The starting design was a 126-residue nanobody directed at a phage shock protein A (PspA) family protein from Saliterribacillus persicus. It had no well-defined seat on that target, since the prediction could not place it reliably. All the structures and binding effects described here came from computer modelling, not from experiments at the bench.

Target sequence: MVQRIRSILKSEQKSNDGSLEKEIKNTVGRLQSEMNAKKAQKERLTRAIFEHKDNIIQYDRYSQKAQEDNDLKLANTHITAKEKAKEDLKKLKHKNVKLAEQLEEMDQTYETLSGRLEDYQIRIKEVDNQKQKLEMDKKLSELEAYEEQLQYEVGEAKALLEITQYSNDFEVEKEVNDMK

Starting nanobody: QVQLVESGGGLVQAGGSLRLSCAASGRTDDIYAMGWFRQAQGKEREFVATIRWGSGRTYYTNSVKGRFTISRDDATNTVYLQMNSLKPEDTAIYYCAAEDIINGFGVRSPGKYDYWGQGTQVTVSS

The two are predicted to dock like this:
């Protein structure tokens, strides 16, 4: 596997030596874009949570006023609405926590991969700045080892993107819309 | 809305142990994570350890891993930091912090924590 990976990388190197760097940049950009989409979903959940908290307060007021007016049917209507809003609030809070957990994992992956990209760019510059031949072979060997590690980490980030993209977009939009 | 009350700081010799406690009260059902940060004189506040409230998953900074243990008591909404094999480098003000589920994620970043205790001094002498 390592030799096949090296063969693929060397084949692409003759056309453009920046192909791994570009792949990492694209993956980091996709992580950032998906994180922003998840943050927007979290903001929608937050607004729904606040709306339900406000509704619970208002239904409580309306039920108390209806009780003072001896309108027990209306009081029970408001109590029923309050209890439904409380149940929906629990579901929204649970979804918000799950989304926060996904964002936390994506944020850790993004920070790691962004740091690795920066280190990789520095190592490329060191190779480019070396014109003397004695140090080149050692640094090239070190770079090849680092590239193998980066390929693994990029693969894990791509897997995380697929999991979070599949698991959340449909259910968050459906849950919020179904509560209308 | 969440109040954090710390205890357990003090002076201890190198190699000794301390246990910090942080009791949370108020609207604790909105807590995502609780943890400990520390600030040595002249330095920025840094992450030490945190625990996710729901799952119980723990995170540690590298310099304390294997020596410090964070835990929680479900019945009392209290988080503990057991600090063993203390070094002079561990000397700092230790802050308890809690993160709201509404405002964020990122359990290692102090900027994501909404509620803070007043801090307790831990001093490790040689």
């Amino acid at each position: 596997m390592v030799q096949r990976i090296r063969s693929i990388l060397k084949s692409e190197q003759k056309s453009n030596d920046g192909s791994l760097e570009k792949e990492i940049k694209n993956t980091v950009g996709r992580l950032q874009s998906e994180m922003n989409a998840k943050k927007a979903q979290k903001e929608r959940l937050t607004r729904a949570i606040f709306e339900h908290k406000d509704n619970i307060i208002q239904y409580d007021r309306y039920s108390q006023k209806a009780q003072e007016d001896n309108d027990l049917k209306l009081a029970n209507t408001h109590i029923t609405a309050k209890e439904k809003a409380k149940e929906d609030l629990k579901k929204l809070k649970h979804k918000n926590v799950k989304l926060a957990e996904q964002l936390e994992e994506m944020d850790q992956t993004y920070e790691t991969l962004s740091g690795r990209l920066e280190d990789y760019q520095i190592r490329i510059k060191e190779v480019d700045n070396q014109k003397q031949k004695l140090e080149m072979d050692k640094k090239l060997s070190e770079l090849e080892a680092y590239e193998e590690q980066l390929q693994y980490e990029v693969g894990e980030a791509k897997a995380l993107l697929e999991i979070t993209q599949y698991s959340n977009d449909f259910e968050v939009e459906k849950e919020v819309n179904d509560m209308k | 809305q969440v109040q954090l009350v710390e205890s357990g700081g003090g002076l201890v010799q190198a190699g000794g142990s301390l246990r910090l406690s942080c009791a949370a009260s108020g609207r604790t059902d909105d807590i995502y994570a609780m943890g400990w940060f520390r600030q040595a004189q002249g330095k920025e506040r840094e992450f030490v350890a945190t625990i996710r409230w729901g799952s119980g998953r723990t995170y540690y900074t590298n310099s304390v891993k294997g020596r410090f243990t964070i835990s929680r008591d479900d019945a009392t909404n209290t988080v503990y930091l057991q600090m063993n094999s203390l070094k002079p480098e561990d000397t700092a003000i230790y802050y308890c912090a809690a993160e709201d589920i509404i405002n964020g994620f990122g359990v290692r970043s102090p900027g994501k924590y909404d509620y803070w205790g007043q801090g307790t001094q831990v001093t490790v002498s040689s």

Residues are numbered sequentially along each chain, without an antibody numbering scheme. Every mutation was made in the nanobody, on the best design so far, and was judged against that design.

## Design 1: p.Asp114Asn

The first mutation, p.Asp114Asn in CDR3, was predicted to be harmless but of no benefit. It replaced a negative carboxylate with a neutral amide of nearly the same shape. The nanobody's position was uncertain both before and after, so there were no dependable contacts to compare. The starting design stayed in place.

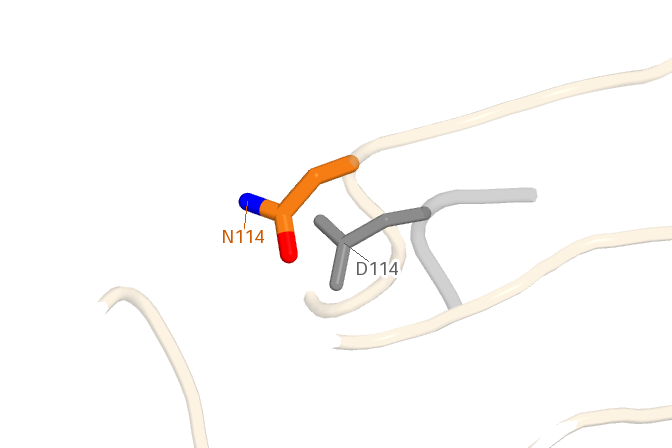
Close-up of p.Asp114Asn with no target residue near enough to draw; in the close-ups, the old side chain is gray, the new one orange and target residues blue. Throughout, dashed lines are the polar contacts of just the one model drawn; some don't hold up in repeat predictions, and the text doesn't count them.

## Design 2: p.Ile102Arg

Also in CDR3, p.Ile102Arg was predicted to destabilize the complex. A branched hydrophobic side chain gave way to a long, positively charged one. Losing that hydrophobic surface may have mattered, but neither version docked convincingly enough to show a cause. Ile102 was retained.

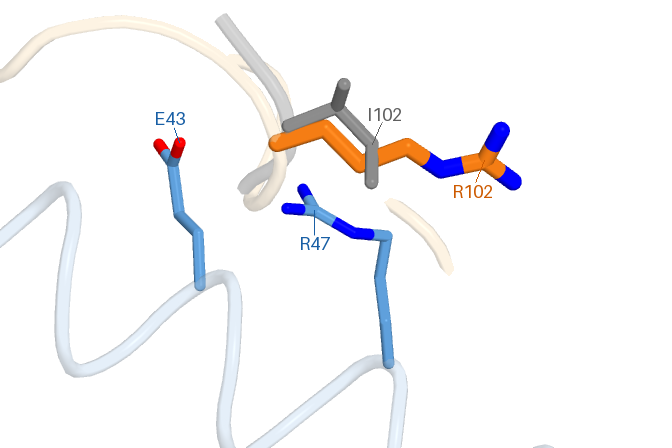
The p.Ile102Arg site with the target's Glu43 and Arg47, the old nanobody superimposed on the new pose.

## Design 3: p.Asp30Tyr

In CDR1, the model predicted p.Asp30Tyr to be harmful. The mutation removed a negative charge and added a bulky aromatic ring, and either change could have been responsible. With the binding mode still unresolved, contacts could not separate the two. The nanobody kept Asp30.

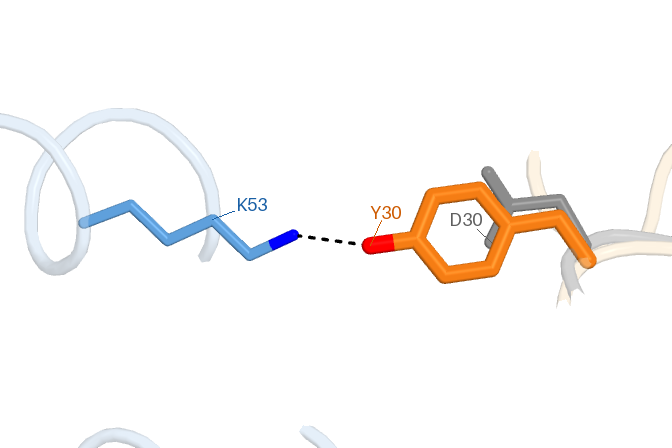
The p.Asp30Tyr site beside the target's Lys53, with the old nanobody overlaid on the new pose.

## Design 4: p.Gly104Glu

Next came p.Gly104Glu in CDR3, which was predicted to destabilize the complex. Glycine allows backbone turns that other residues adopt poorly, so glutamate might have strained the loop or brought unwelcome charge. No trustworthy pose was available to check either idea, and the starting design remained the best design so far.

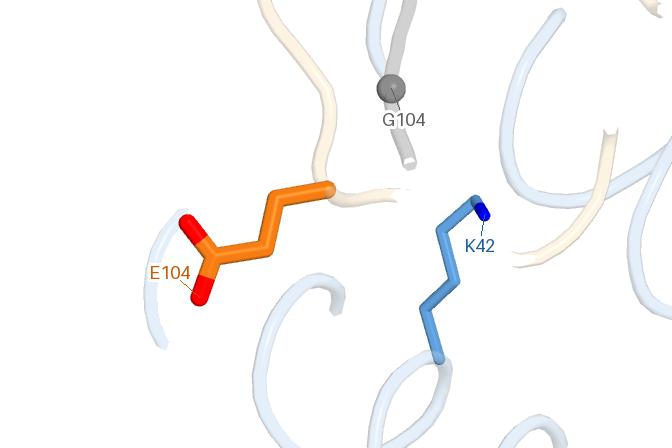
Close-up of p.Gly104Glu with the target's Lys42.

## Design 5: p.Gly106Arg

The CDR3 mutation p.Gly106Arg was predicted to stabilize the complex. Where the glycine version had no settled position, this one docked in a defined way. The nanobody's new Arg106 lay against the target's Asp107 and formed salt bridges with both Asp107 and Glu111.

Those acidic residues sit about one helical turn apart, on the same face, where a long arginine can reach both. That pairing probably helped anchor the loop. This became the best design so far.

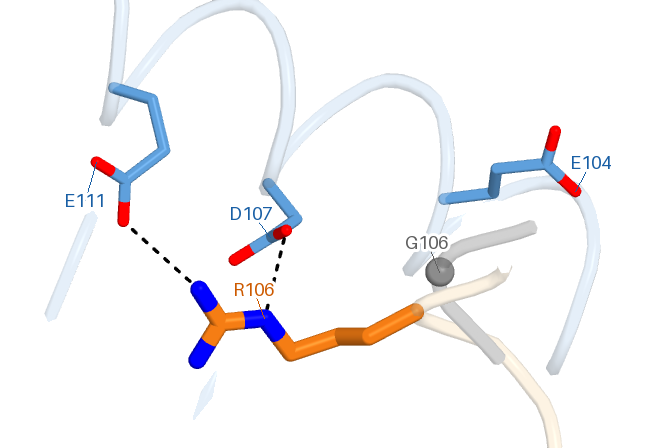
The p.Gly106Arg site with the target's Glu104, Asp107 and Glu111.

## Design 6: p.Asp114Asn

On the Arg106 background, p.Asp114Asn was predicted to be helpful. Neither Asp114 nor Asn114 in CDR3 made a lasting contact with the target. The one new feature was that the nanobody's Arg106 came near the target's Lys39, a meeting of like charges that would hardly account for a gain.

The effect was presumably indirect, perhaps through loop shape or reduced negative charge near an acidic surface. Asn114 was carried forward with Arg106.

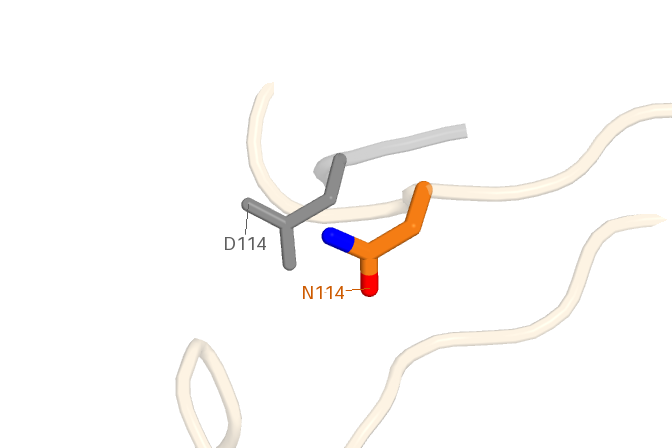
Close-up of p.Asp114Asn, with no target residue within drawing range.

## Design 7: p.Glu99Ile

Near the start of CDR3, p.Glu99Ile left the predicted stability of the complex essentially unchanged. Neither the charged glutamate nor the hydrophobic isoleucine consistently reached the target, which fitted the neutral result. The mutation was not adopted, and design 6 remained the best design so far.

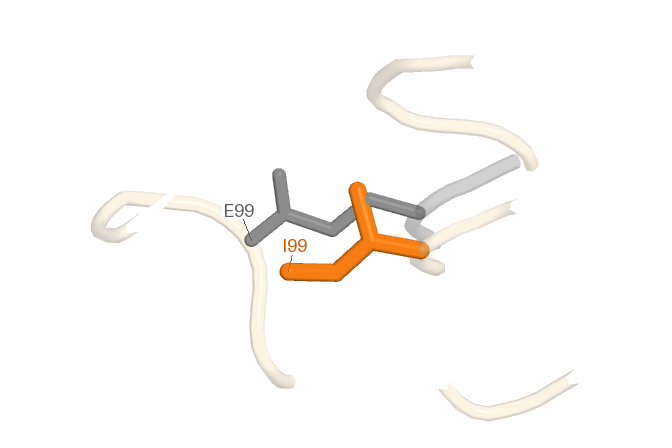
The p.Glu99Ile site, where no target residue is close enough to show.

## Design 8: p.Arg57Asp

Reversing a charge in CDR2 with p.Arg57Asp was predicted to destabilize the complex severely. The nanobody's Arg57 had only grazed the target's Glu104, Glu105 and Gln108, yet with aspartate there the model no longer found a reliable pose.

Electrostatic forces extend beyond direct contact. Swapping attraction for repulsion beside these glutamates was a likely reason that such a lightly engaged position mattered so much. Arg57 stayed.

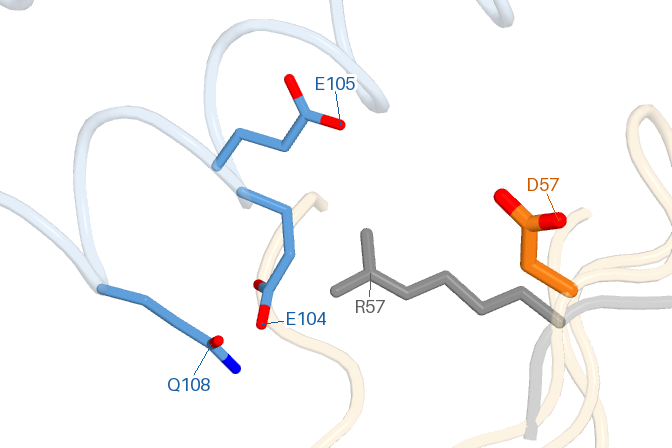
Close-up of p.Arg57Asp with the target's Glu104, Glu105 and Gln108.

## Design 9: p.Phe105Leu

Although chemically modest, p.Phe105Leu in CDR3 was predicted to be very harmful. The nanobody's Phe105 had nestled against the target's Lys39, Ala100, Leu103, Glu104 and Asp107. With leucine, the docking became uncertain.

Ala100, Leu103 and the carbon stems of the charged side chains offered a broad surface for a flat ring. Leucine is hydrophobic too, but smaller and branched, so size and shape seemed to matter here. The mutation was dropped.

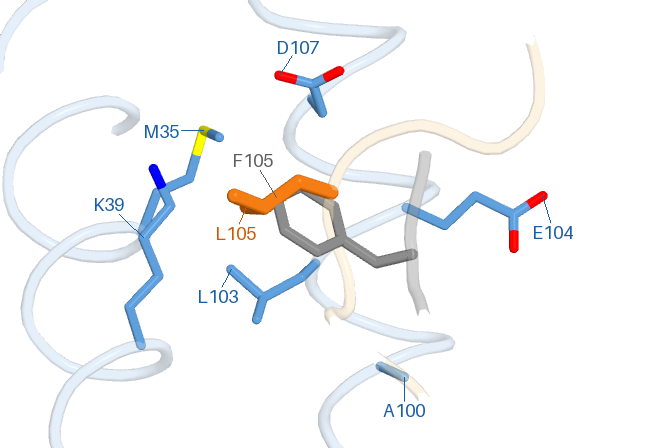
The p.Phe105Leu variant overlaid on the earlier pose, with the target's Met35, Lys39, Ala100, Leu103, Glu104 and Asp107.

## Design 10: p.Phe105Gly

At the same position, p.Phe105Gly was predicted to destabilize the complex greatly. Glycine left no side chain to cover the target patch around Ala100 and Leu103, and the defined pose disappeared. Extra loop flexibility could have added to the cost, though the leucine result suggested that losing the ring was enough. Phe105 was kept.

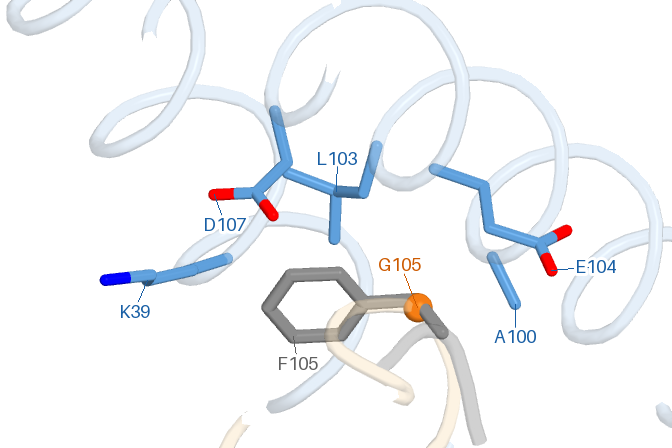
The p.Phe105Gly site with the target's Lys39, Ala100, Leu103, Glu104 and Asp107.

## Design 11: p.Arg52Asp

The prediction for p.Arg52Asp, in CDR2, was a large destabilization of the complex. The nanobody's Arg52 had rested against the target's Glu101 and Glu104 and formed salt bridges with them. The aspartate version could not be placed with confidence.

The mutation both removed those bridges and put negative charge beside acidic residues, so this design alone could not show which mattered more. Design 6 was still the best design so far.

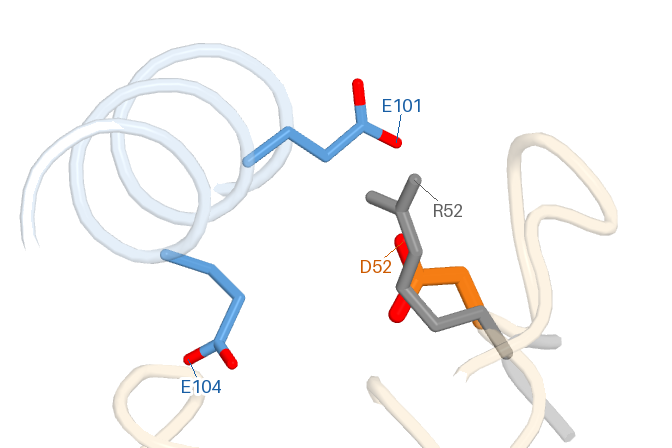
Close-up of p.Arg52Asp with the target's Glu101 and Glu104.

## Design 12: p.Arg52Leu

Another mutation at that position, p.Arg52Leu, was predicted to stabilize the complex. Leu52 kept contact with the target's Glu101 but gave up the arginine's salt bridges, and the nanobody's Tyr59 lost its hydrogen bond to the target's Glu104.

In exchange, the nanobody's Tyr32 gained a hydrogen bond to the backbone of the target's Ala100. Its Arg57 formed a salt bridge with the target's Glu105, and its Ile101 backbone hydrogen-bonded to the target's Asn96.

The smaller, neutral side chain may have let the surrounding loops settle more favorably. Positive charge was evidently dispensable here, which pointed toward repulsion as the trouble with aspartate. Leu52 joined Arg106 and Asn114 in the best design so far.

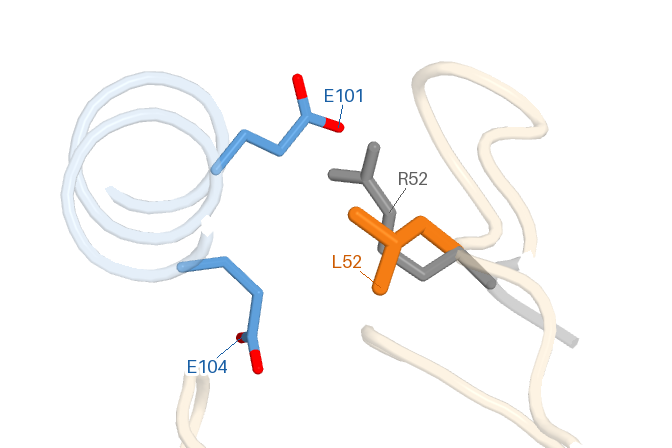
The p.Arg52Leu site with the target's Glu101 and Glu104.

## Design 13: p.Tyr32Asp

In CDR1, p.Tyr32Asp was predicted to be strongly harmful. The nanobody's Tyr32 had lain against the target's Val97 and Ala100 while hydrogen-bonding to Glu104 and the Ala100 backbone. With aspartate, no dependable pose remained.

Tyrosine combines a ring for nonpolar packing with a hydroxyl for polar partners. Aspartate probably lacked the reach and surface for these jobs, and it also brought negative charge toward the target's Glu104. Tyr32 was retained.

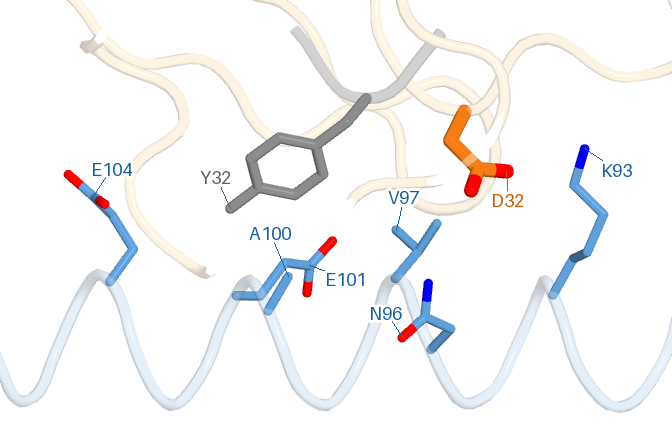
Close-up of p.Tyr32Asp with the target's Lys93, Asn96, Val97, Ala100, Glu101 and Glu104.

## Design 14: p.Asn103Ser

The CDR3 mutation p.Asn103Ser was predicted to be harmless, with no clear gain. Both small polar side chains merely brushed the target's Lys42, so little seemed to depend on the choice. The nanobody's Leu52 lost its packing against the target's Glu101 without an evident penalty. Design 12 remained the best design so far.

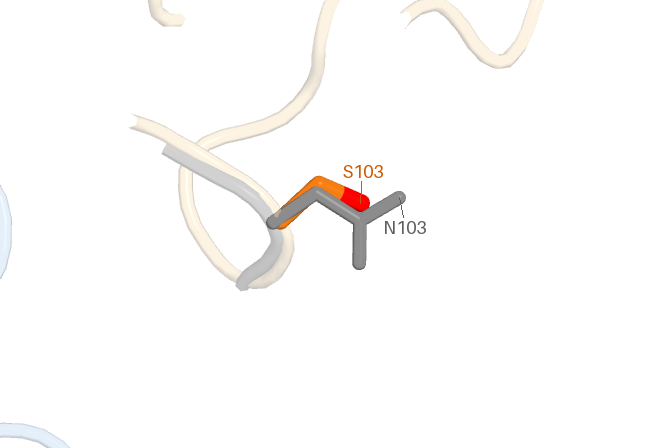
The p.Asn103Ser site, shown without target residues because none is near enough.

## Design 15: p.Glu99Ile

With Leu52 now present, p.Glu99Ile was predicted to be helpful. This CDR3 position again made no consistent target contact with either side chain, and the nanobody's Ile101 lost its backbone hydrogen bond to the target's Asn96. The contacts therefore did not explain the improvement.

Removing negative charge or changing the loop's internal packing might have contributed. Since the same mutation had been neutral alongside Arg52, its value appeared to depend on context. Ile99 was carried forward.

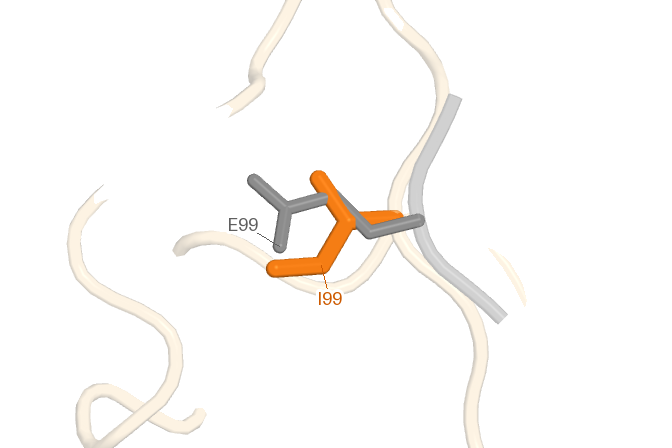
Close-up of p.Glu99Ile, with no target residue close enough to appear.

## Design 16: p.Phe105Ala

Back at position 105 of CDR3, p.Phe105Ala was predicted to destabilize the complex markedly. The ring had spanned the target's Lys39, Ala100, Leu103, Glu104 and Asp107, whereas alanine only skimmed Leu103 and Glu104. The nanobody's Tyr32 also lost its hydrogen bond to the target's Glu104.

As with leucine and glycine, the smaller residue apparently could not fill the site, and here the loss extended to CDR1. The mutation was discarded.

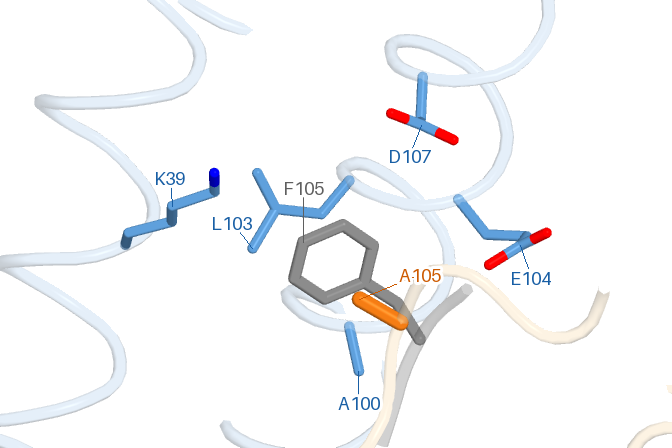
The p.Phe105Ala site with the target's Lys39, Ala100, Leu103, Glu104 and Asp107.

## The overall best design

Design 15 was the overall best, combining p.Arg52Leu, p.Glu99Ile, p.Gly106Arg and p.Asp114Asn. Its predicted complex was far more favorable than that of the starting design, with a confidently modelled interface on the target's helices.

Final nanobody: QVQLVESGGGLVQAGGSLRLSCAASGRTDDIYAMGWFRQAQGKEREFVATILWGSGRTYYTNSVKGRFTISRDDATNTVYLQMNSLKPEDTAIYYCAAIDIINGFRVRSPGKYNYWGQGTQVTVSS

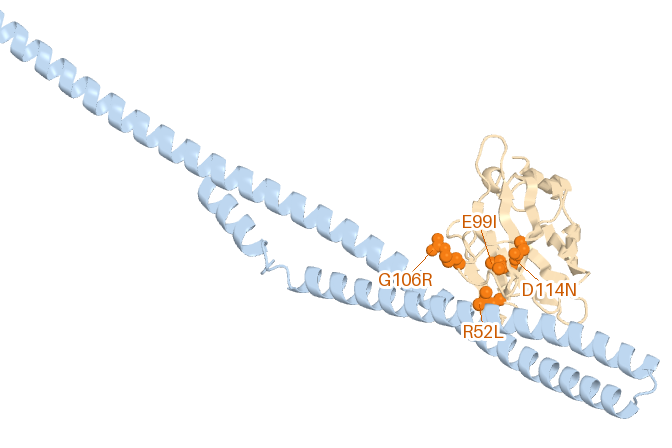
The whole final complex, with the target pale blue, the nanobody pale orange and side chains differing from the start shown as orange spheres.

## What the predictions favored on this target

The predictions favored large aromatic side chains around the target's Ala100. The nanobody's Phe105 covered the Ala100 and Leu103 patch, while Tyr32 combined packing with hydrogen bonds. Hydrophobic residues extended the interface, with the nanobody's Ile101 against the target's Lys93 and Val97, and its Ile102 against the target's Thr46 and Phe50. Both isoleucine backbones hydrogen-bonded to the target's Lys42.

Charges were best matched locally. The nanobody's Arg106 paired with the target's Asp107 and Glu111, and its Arg57 with the target's Glu105. Its Asp30 paired with the target's Lys53 and Lys93, which may explain why tyrosine fared worse there. The target's Glu104 was a hub, accepting hydrogen bonds from the nanobody's Tyr32 and the backbones of Arg106 and Val107.

Among nanobody mutations, the predictions argued against shrinking Phe105, placing aspartate at 32, 52 or 57, and adding charge at 102 or 104. They preferred neutral leucine at 52, even at the cost of salt bridges, and favored uncharged residues at 99 and 114 once other mutations were in place.